# Mutating a minibinder against a YlbF family regulator

A tryptophan near the N terminus is the most distinctive residue of this site on the YlbF family regulator from Streptococcus suis. It lies on a largely helical surface that mixes hydrophobic and charged side chains. The binder is a helical protein of 82 residues.

Target sequence: MELWKDAIYEVLRTFKSSDLMANYTLTLEAVKNDLKSKQLLDDYRRMGIDIRRREQFNKFVSEEEYRIYNEAAENLSQDNILTKFLEYDNQMVDFIEHLDKAIRNCIKEEFTTVYGDNQEQ

Starting binder: GVEEAAELLGVDPEEVDEFLDSLEETAEELRAQGKSPEEIYETVKSMVDAFVDEHGIDYENDRGARAVIYAILFAAAIAIAQ

Modelled complex:
């Protein structure tokens, strides 16, 4: 009981004590409080999900749709509020990917029995 | 600790705390039944997925919530391995 919570809180405490968590939260709040920035981000993410889904299922995505998506990406990059947020959002993605790899390594090394206890090796 | 995780998840701190207790209790029960670490982890992951669905957590776009979920799974994996 306490061991699981202690481990979770230790990971979150390490994450929280970094500037990443604070800056992600602050810049996300700034996006949420700016209607233009929020709309740009929401539209970009919606387009991205739709395109990825259609590509996954081999459905047609027109050149016009790709052009509109690329224009949306450019609009994000020119918005000062979004540019700051996306810097930290990308760092959050990197952190989450490191956690994912740590989980996978734990499963591979700790859960998967290495068959053949060949101590000679 | 729990207050910040709850804020990031958008869930009441007491619900998060009770959920974490239920994960640990379930894992302990499965271990007592002789389940393998892999079986225990899959059950725990299923419970976490259900929690995410129950609370409508925007897993794809909410990096804060996703970080908390992954922290929970990482801690669970380590605890189950012990």
């Amino acid at each position: 009981m306490e061991l699981w919570k202690d481990a979770i809180y230790e990971v979150l405490r390490t994450f929280k004590s970094s500037d990443l968590m604070a800056n992600y939260t602050l810049t996300l709040e700034a996006v949420k409080n700016d209607l233009k920035s929020k709309q740009l981000l929401d539209d970009y993410r919606r387009m991205g999900i739709d395109i990825r889904r259609r590509e996954q299922f081999n459905k047609f995505v027109s050149e016009e749709e790709y052009r509109i998506y690329n224009e949306a990406a450019e609009n994000l990059s020119q918005d000062n509020i979004l540019t700051k947020f996306l810097e930290y959002d990308n760092q959050m993605v990197d952190f989450i990917e490191h956690l994912d790899k740590a989980i996978r390594n734990c499963i591979k090394e700790e859960f998967t029995t290495v068959y053949g206890d060949n101590q000679e090796q | 600790g729990v207050e910040e995780a709850a804020e990031l998840l958008g869930v009441d701190p007491e619900e998060v705390d009770e959920f974490l207790d239920s994960l640990e209790e379930t894992a302990e029960e499965l271990r007592a039944q002789g389940k393998s670490p892999e079986e225990i982890y899959e059950t725990v992951k299923s419970m976490v997925d259900a929690f995410v669905d129950e609370h409508g957590i925007d897993y794809e776009n909410d990096r804060g919530a996703r970080a908390v979920i992954y922290a929970i799974l990482f801690a669970a994996a380590i605890a189950i391995a012990q």

All structures here are computed, and every verdict on binding derives from them rather than from measurement. Each mutant is compared with the working design, the best binder so far. Mutations are always in the binder.

## Leu23 to Met, Tyr41 to Ser, Val44 to Phe, Phe74 to Val

Leu23 and Val44 pack on target Trp4, Tyr41 on target Ile103 and Ile107, and Phe74 on target Ala102 and Ile103. Replacing all four is predicted to be deleterious. The mutant cannot be placed reliably on the target. Losing two aromatic rings may strip away hydrophobic packing, but no mutation is isolated.

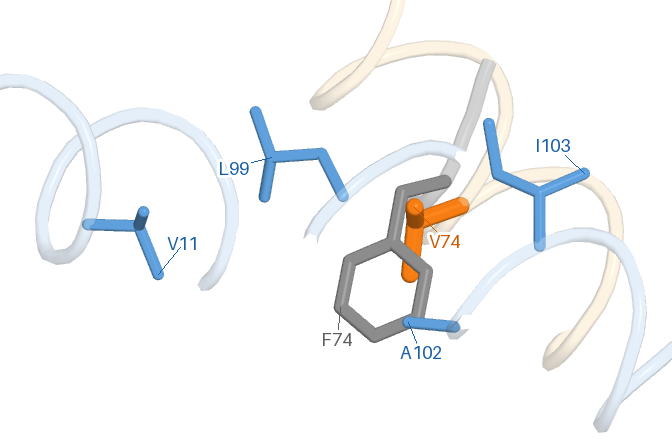
Phe74 to Val near target Val11, Leu99, Ala102 and Ile103, with the old side chain gray, the new one orange and target residues blue. Here and below, any dashes link polar atoms that lie close in one sampled model; a bond that most other predictions lack is treated as absent in the text.

## Ala27 to Ile

Ala27, in helix 2, rests against target Trp4. Enlarging it is predicted to weaken binding. Isoleucine finds no stable contact, and binder Ala76 loses the tryptophan while Ala75 gains it. The branched side chain probably disturbs a close fit.

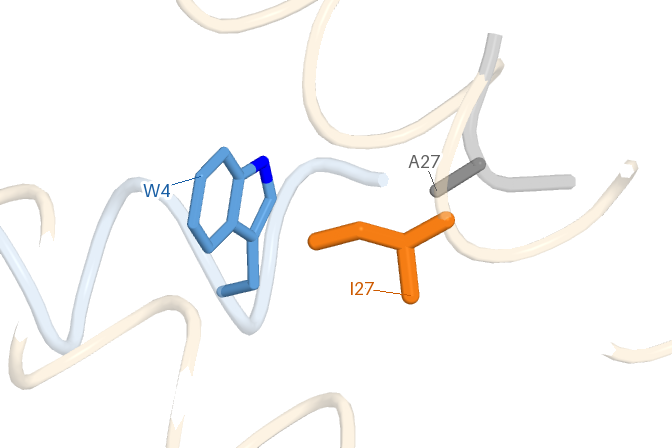
Ala27 to Ile beside target Trp4.

## Tyr70 to Asn

From helix 4, Tyr70 lies across target Ile96, Leu99 and Asp100. Asparagine here is predicted to be deleterious. It reaches only Leu99, suggesting that a short amide cannot cover the surface the ring does.

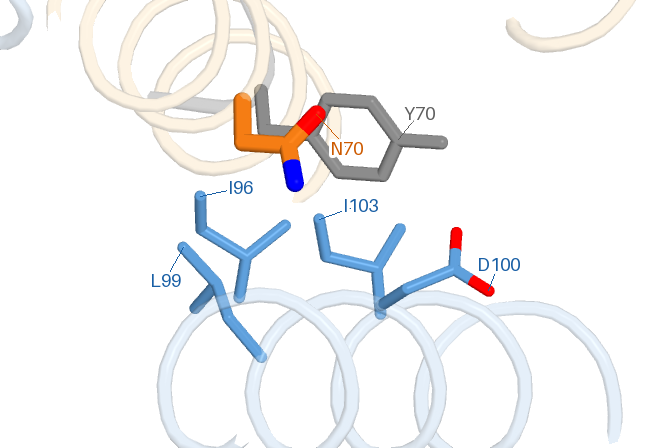
Tyr70 to Asn with target Ile96, Leu99, Asp100 and Ile103.

## Arg63 to Val, Ala67 to Tyr

Arg63 forms a salt bridge with target Asp89 and packs on Tyr24, Met92, Val93 and Ile96, but sits near the like charge of target Arg45. Ala67 touches target Phe15 and Ile96. Predicted binding weakens with this pair. Val63 retains only Tyr24 and Met92, while Tyr67 hydrogen-bonds to the target's Val11 backbone and packs on Leu12, Phe15 and Phe95. Either the lost Asp89 interaction or crowding by tyrosine could be responsible.

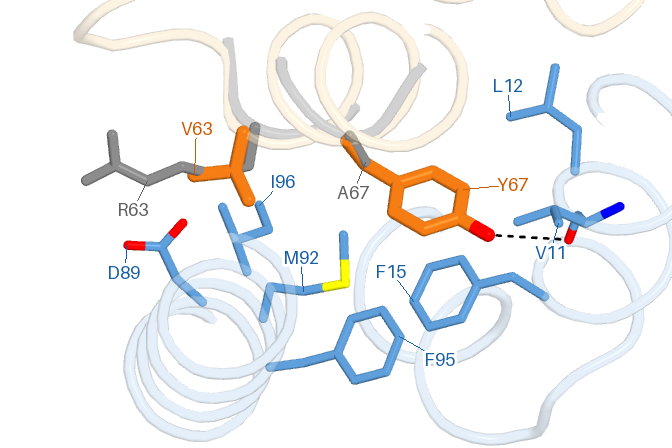
Arg63 to Val and Ala67 to Tyr among target Val11, Phe15, Asp89 and Met92.

## Ala5 to Asn, Glu38 to Leu, Val44 to Ile, Glu60 to Asp

Ala5 and Glu60 graze target Leu12 and Ile49, respectively. Glu38 packs on target Phe111, and Val44 on target Trp4. Together the mutations are predicted to be neutral, and none is kept. Asn5 packs on Leu12, Leu38 adds target Ile107, Ile44 keeps Trp4 and Asp60 has no lasting partner. These changes may be individually minor or may cancel.

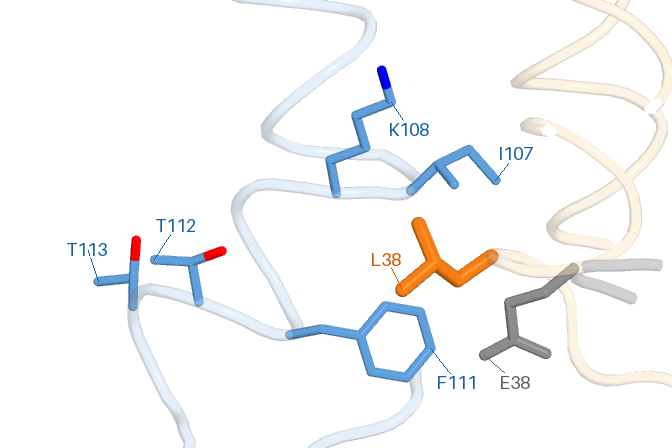
Glu38 to Leu near target Ile107 and Phe111.

## Glu60 to Lys, Arg63 to Glu

This mutant reverses two charges: Glu60, on a loop brushing target Ile49, and Arg63, paired with target Asp89. It is predicted to weaken binding severely, and no trustworthy pose emerges. Repulsion between Glu63 and Asp89 is plausible, though Lys60 may contribute.

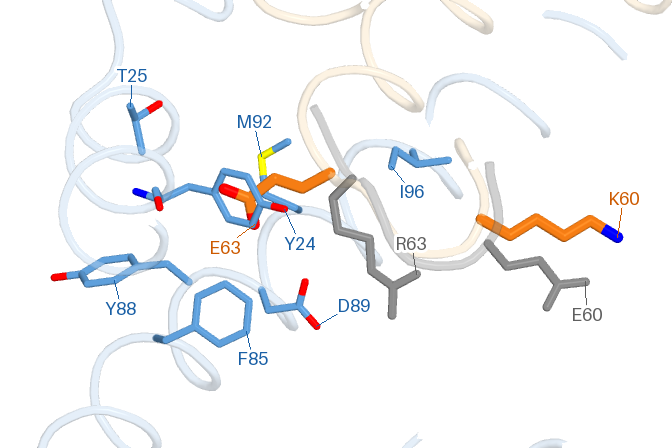
Arg63 to Glu and Glu60 to Lys, overlaid on the earlier design's pose, with target Tyr24, Asp89 and Met92.

## Leu73 to Phe

Leu73 of helix 4 only skims target Ile103. Phenylalanine is predicted to be deleterious, leaving the binder's placement uncertain. So faint an original contact does not explain the result.

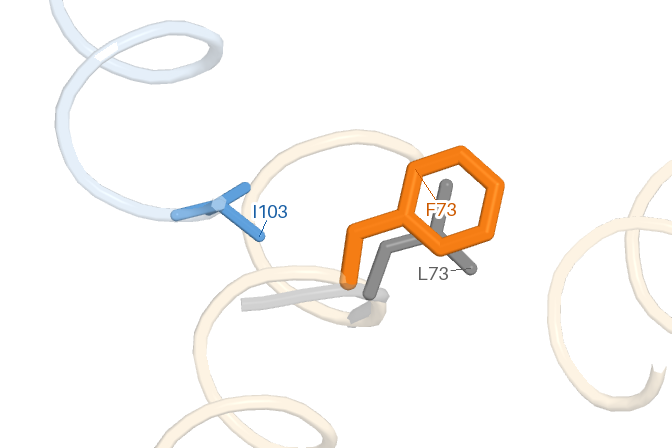
Leu73 to Phe near target Ile103.

## Tyr41 to Trp, Ala81 to Asn

Tyr41, in helix 3, covers target Ile103 and Ile107, while Ala81 meets target Glu110 and Phe111. The prediction is essentially unchanged, so the working design stands. Trp41 extends to Phe111, and Asn81 trades its packing for a hydrogen bond to the target's Cys106 backbone. This edge seems to tolerate a larger ring.

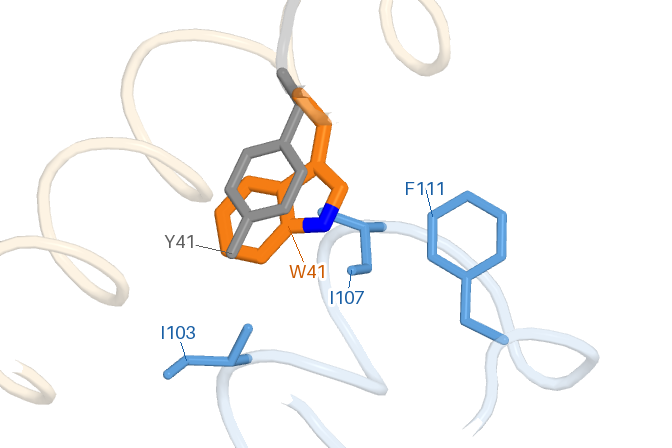
Tyr41 to Trp with target Ile103, Ile107 and Phe111.

## Arg63 to Thr

Here Arg63, which pairs with target Asp89 close to target Arg45, changes alone. The mutation is predicted to be beneficial and enters the working design. Threonine hydrogen-bonds to Asp89 and still packs on target Tyr24 and Met92, while the backbone of binder Gly64 gains a hydrogen bond to Tyr24. A small hydroxyl side chain apparently satisfies the aspartate without bringing positive charge near Arg45.

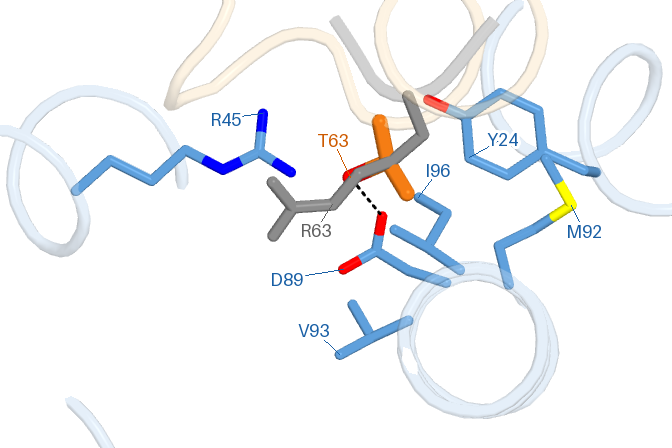
Arg63 to Thr with target Tyr24, Arg45, Asp89 and Met92.

## Thr63 to Leu

Thr63 hydrogen-bonds to target Asp89 and touches Tyr24 and Met92. Leucine is predicted to be strongly deleterious. It adds packing on target Ile96 but presses a nonpolar group against Asp89. Leaving that carboxylate without a partner probably costs more than the packing returns.

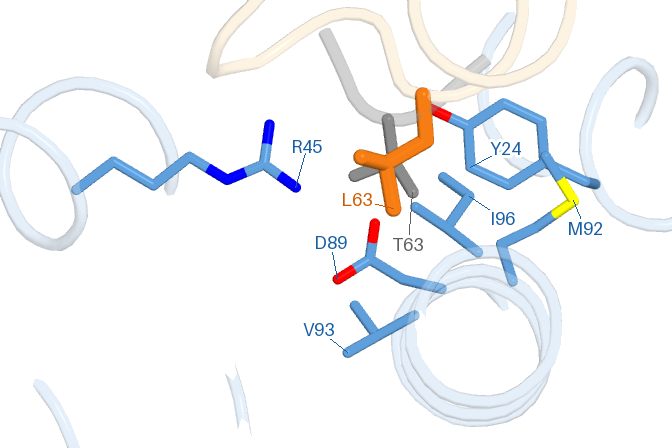
Thr63 to Leu with target Tyr24, Asp89, Met92 and Ile96.

## Ile72 to Tyr, Ala76 to Val

Ile72 packs on target Ile8 and Leu12, and Ala76 on target Trp4. Enlarging both is predicted to weaken binding. Val76 keeps Trp4, but Tyr72 loses Leu12, and binder Leu20 comes off Ile8. The combined bulk may push the helices apart.

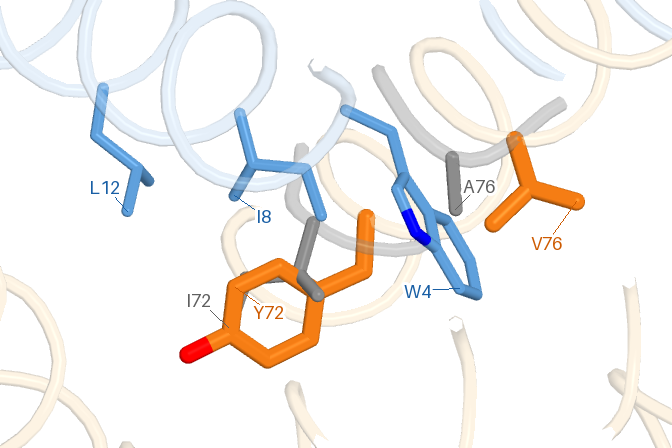
Ile72 to Tyr and Ala76 to Val against target Trp4, Ile8 and Leu12.

## Leu23 to Val, Ala67 to Ile

Leu23 now just brushes target Trp4, and Ala67 sits against target Phe15 and Ile96. A large loss of binding is predicted for this mutant. Yet Val23 packs on Trp4 and Ile67 adds target Phe95, so local contacts do not account for it. Both new residues are beta-branched, which can strain helices.

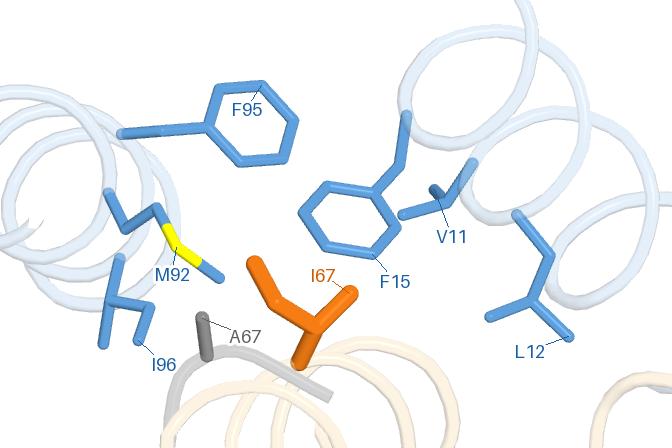
Ala67 to Ile among target Phe15, Met92, Phe95 and Ile96.

## Glu24 to Gln, Ala75 to Val

Glu24 packs on target Trp4 and hydrogen-bonds to its backbone, while Ala75 touches target Ile8 and Val11. The pair is predicted to strengthen binding, and both are carried forward. Gln24 keeps its Trp4 packing and bonds to the target's Met1 backbone, and Val75 adds target Ala7. The amide can donate as well as accept hydrogen bonds, and valine may fill spare room, but their contributions cannot be separated.

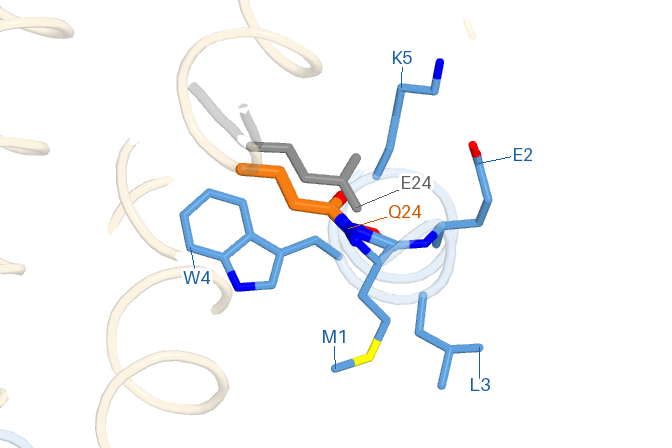
Glu24 to Gln beside target Met1, Glu2, Leu3 and Trp4.

## Tyr70 to Leu

Tyr70 still spans target Ile96, Leu99 and Asp100. With leucine, predicted binding falls sharply. The new side chain keeps Ile96 and Leu99 and gains target Ile103, but, like asparagine, misses Asp100. The position seems to need tyrosine's reach and shape beyond simple hydrophobicity.

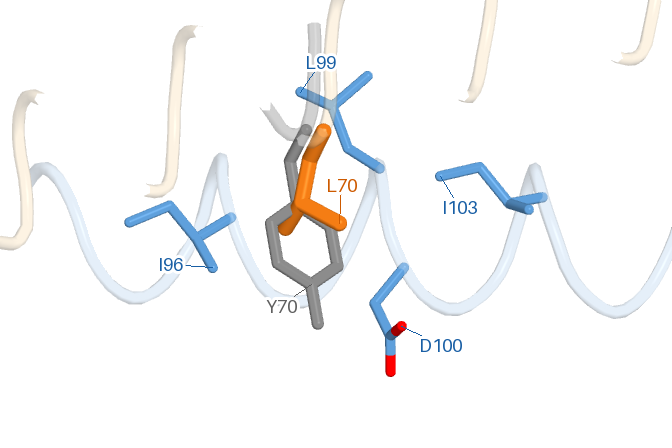
Tyr70 to Leu with target Ile96, Leu99, Asp100 and Ile103.

## Glu4 to Asp, Leu8 to Met, Glu29 to Arg, Arg66 to His

In helix 1, Glu4 touches target Arg13 and Lys16, and Leu8 touches target Lys16 and Met21. Glu29 has no regular partner, and Arg66 packs on target Ile96. This set is predicted to be beneficial and joins the working design. Asp4 forms a salt bridge with Lys16, Met8 packs on target Leu12 and Lys16, His66 keeps Ile96 and Arg29 stays off the target. The salt bridge is a plausible contributor, although it is not tested alone.

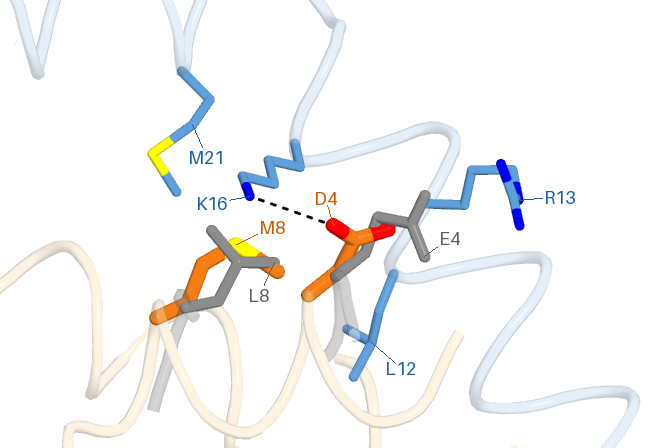
Leu8 to Met and Glu4 to Asp with target Leu12, Arg13, Lys16 and Met21.

## Leu20 to Trp, His66 to Trp

Leu20 nestles against target Lys5, Ile8 and Tyr9, and His66 against target Ile96. Two tryptophans are predicted to be highly deleterious. Each keeps its predecessor's partners, but binder Val68 loses target Leu12 and Ile72 loses Ile8. The rings may prevent helix 4 from seating closely.

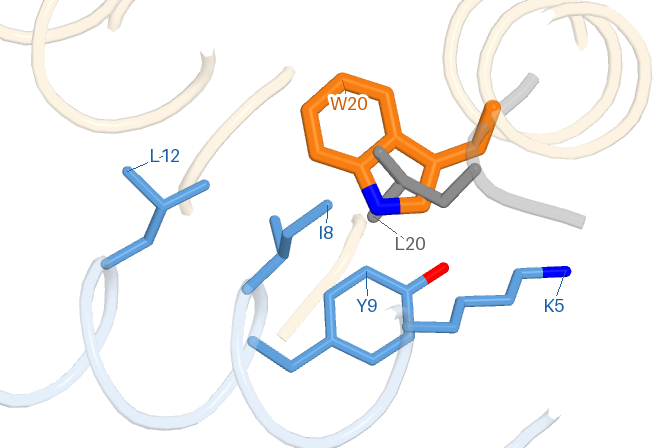
Leu20 to Trp with target Lys5, Ile8, Tyr9 and Leu12.

## Leu23 to Tyr, Glu60 to Phe

Leu23 packs on target Trp4, and Glu60 now packs on target Ile49 and forms a salt bridge with Arg52. These mutations are predicted to weaken binding. Tyr23 keeps Trp4, whereas Phe60 scarcely meets Ile49. The lost salt bridge is a likely cost, though tyrosine may share the blame.

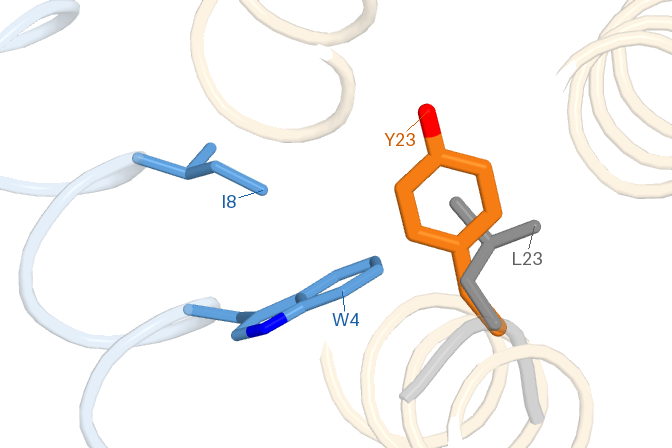
Leu23 to Tyr beside target Trp4 and Ile8.

## The resulting design

The best design carries Glu4 to Asp, Leu8 to Met, Glu24 to Gln, Glu29 to Arg, Arg63 to Thr, Arg66 to His and Ala75 to Val. It is predicted to bind far better than the starting binder, with a confidently modelled interface.

Final binder: GVEDAAEMLGVDPEEVDEFLDSLQETAERLRAQGKSPEEIYETVKSMVDAFVDEHGIDYENDTGAHAVIYAILFVAAIAIAQ

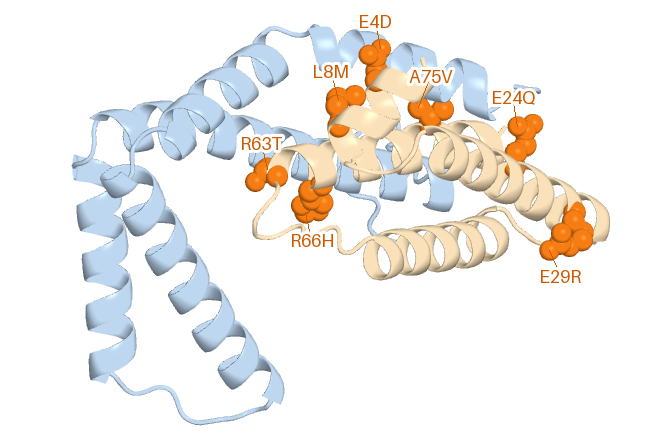
The final complex, with the target pale blue, the binder pale orange and side chains that differ from the start as orange spheres.

## What this target wants

The predictions favor a close hydrophobic fit around target Trp4, supplied by binder Leu23, Ala27, Val44, Ala76, Ala79 and Ile80, with Gln24 bonding to the nearby backbone. Along helix 4, they favor compact Ala67, aliphatic Ile72 and Val75, and tyrosine at 70 across target Ile96, Leu99 and Asp100. Aromatic residues at binder positions 41 and 74 cover target Ile103.

Binder position 63 does best with threonine, small and able to hydrogen-bond to target Asp89. Acidic binder residues at 4, 17, 21 and 60 complement target Lys16, Lys5 and Arg52.

The predictions disfavor leucine at 63, asparagine or leucine at 70, and extra bulk at 27 or 73. Combined mutants also caution against negative charge at 63 and larger residues at 20, 66, 67, 72 and 76, without isolating any of them.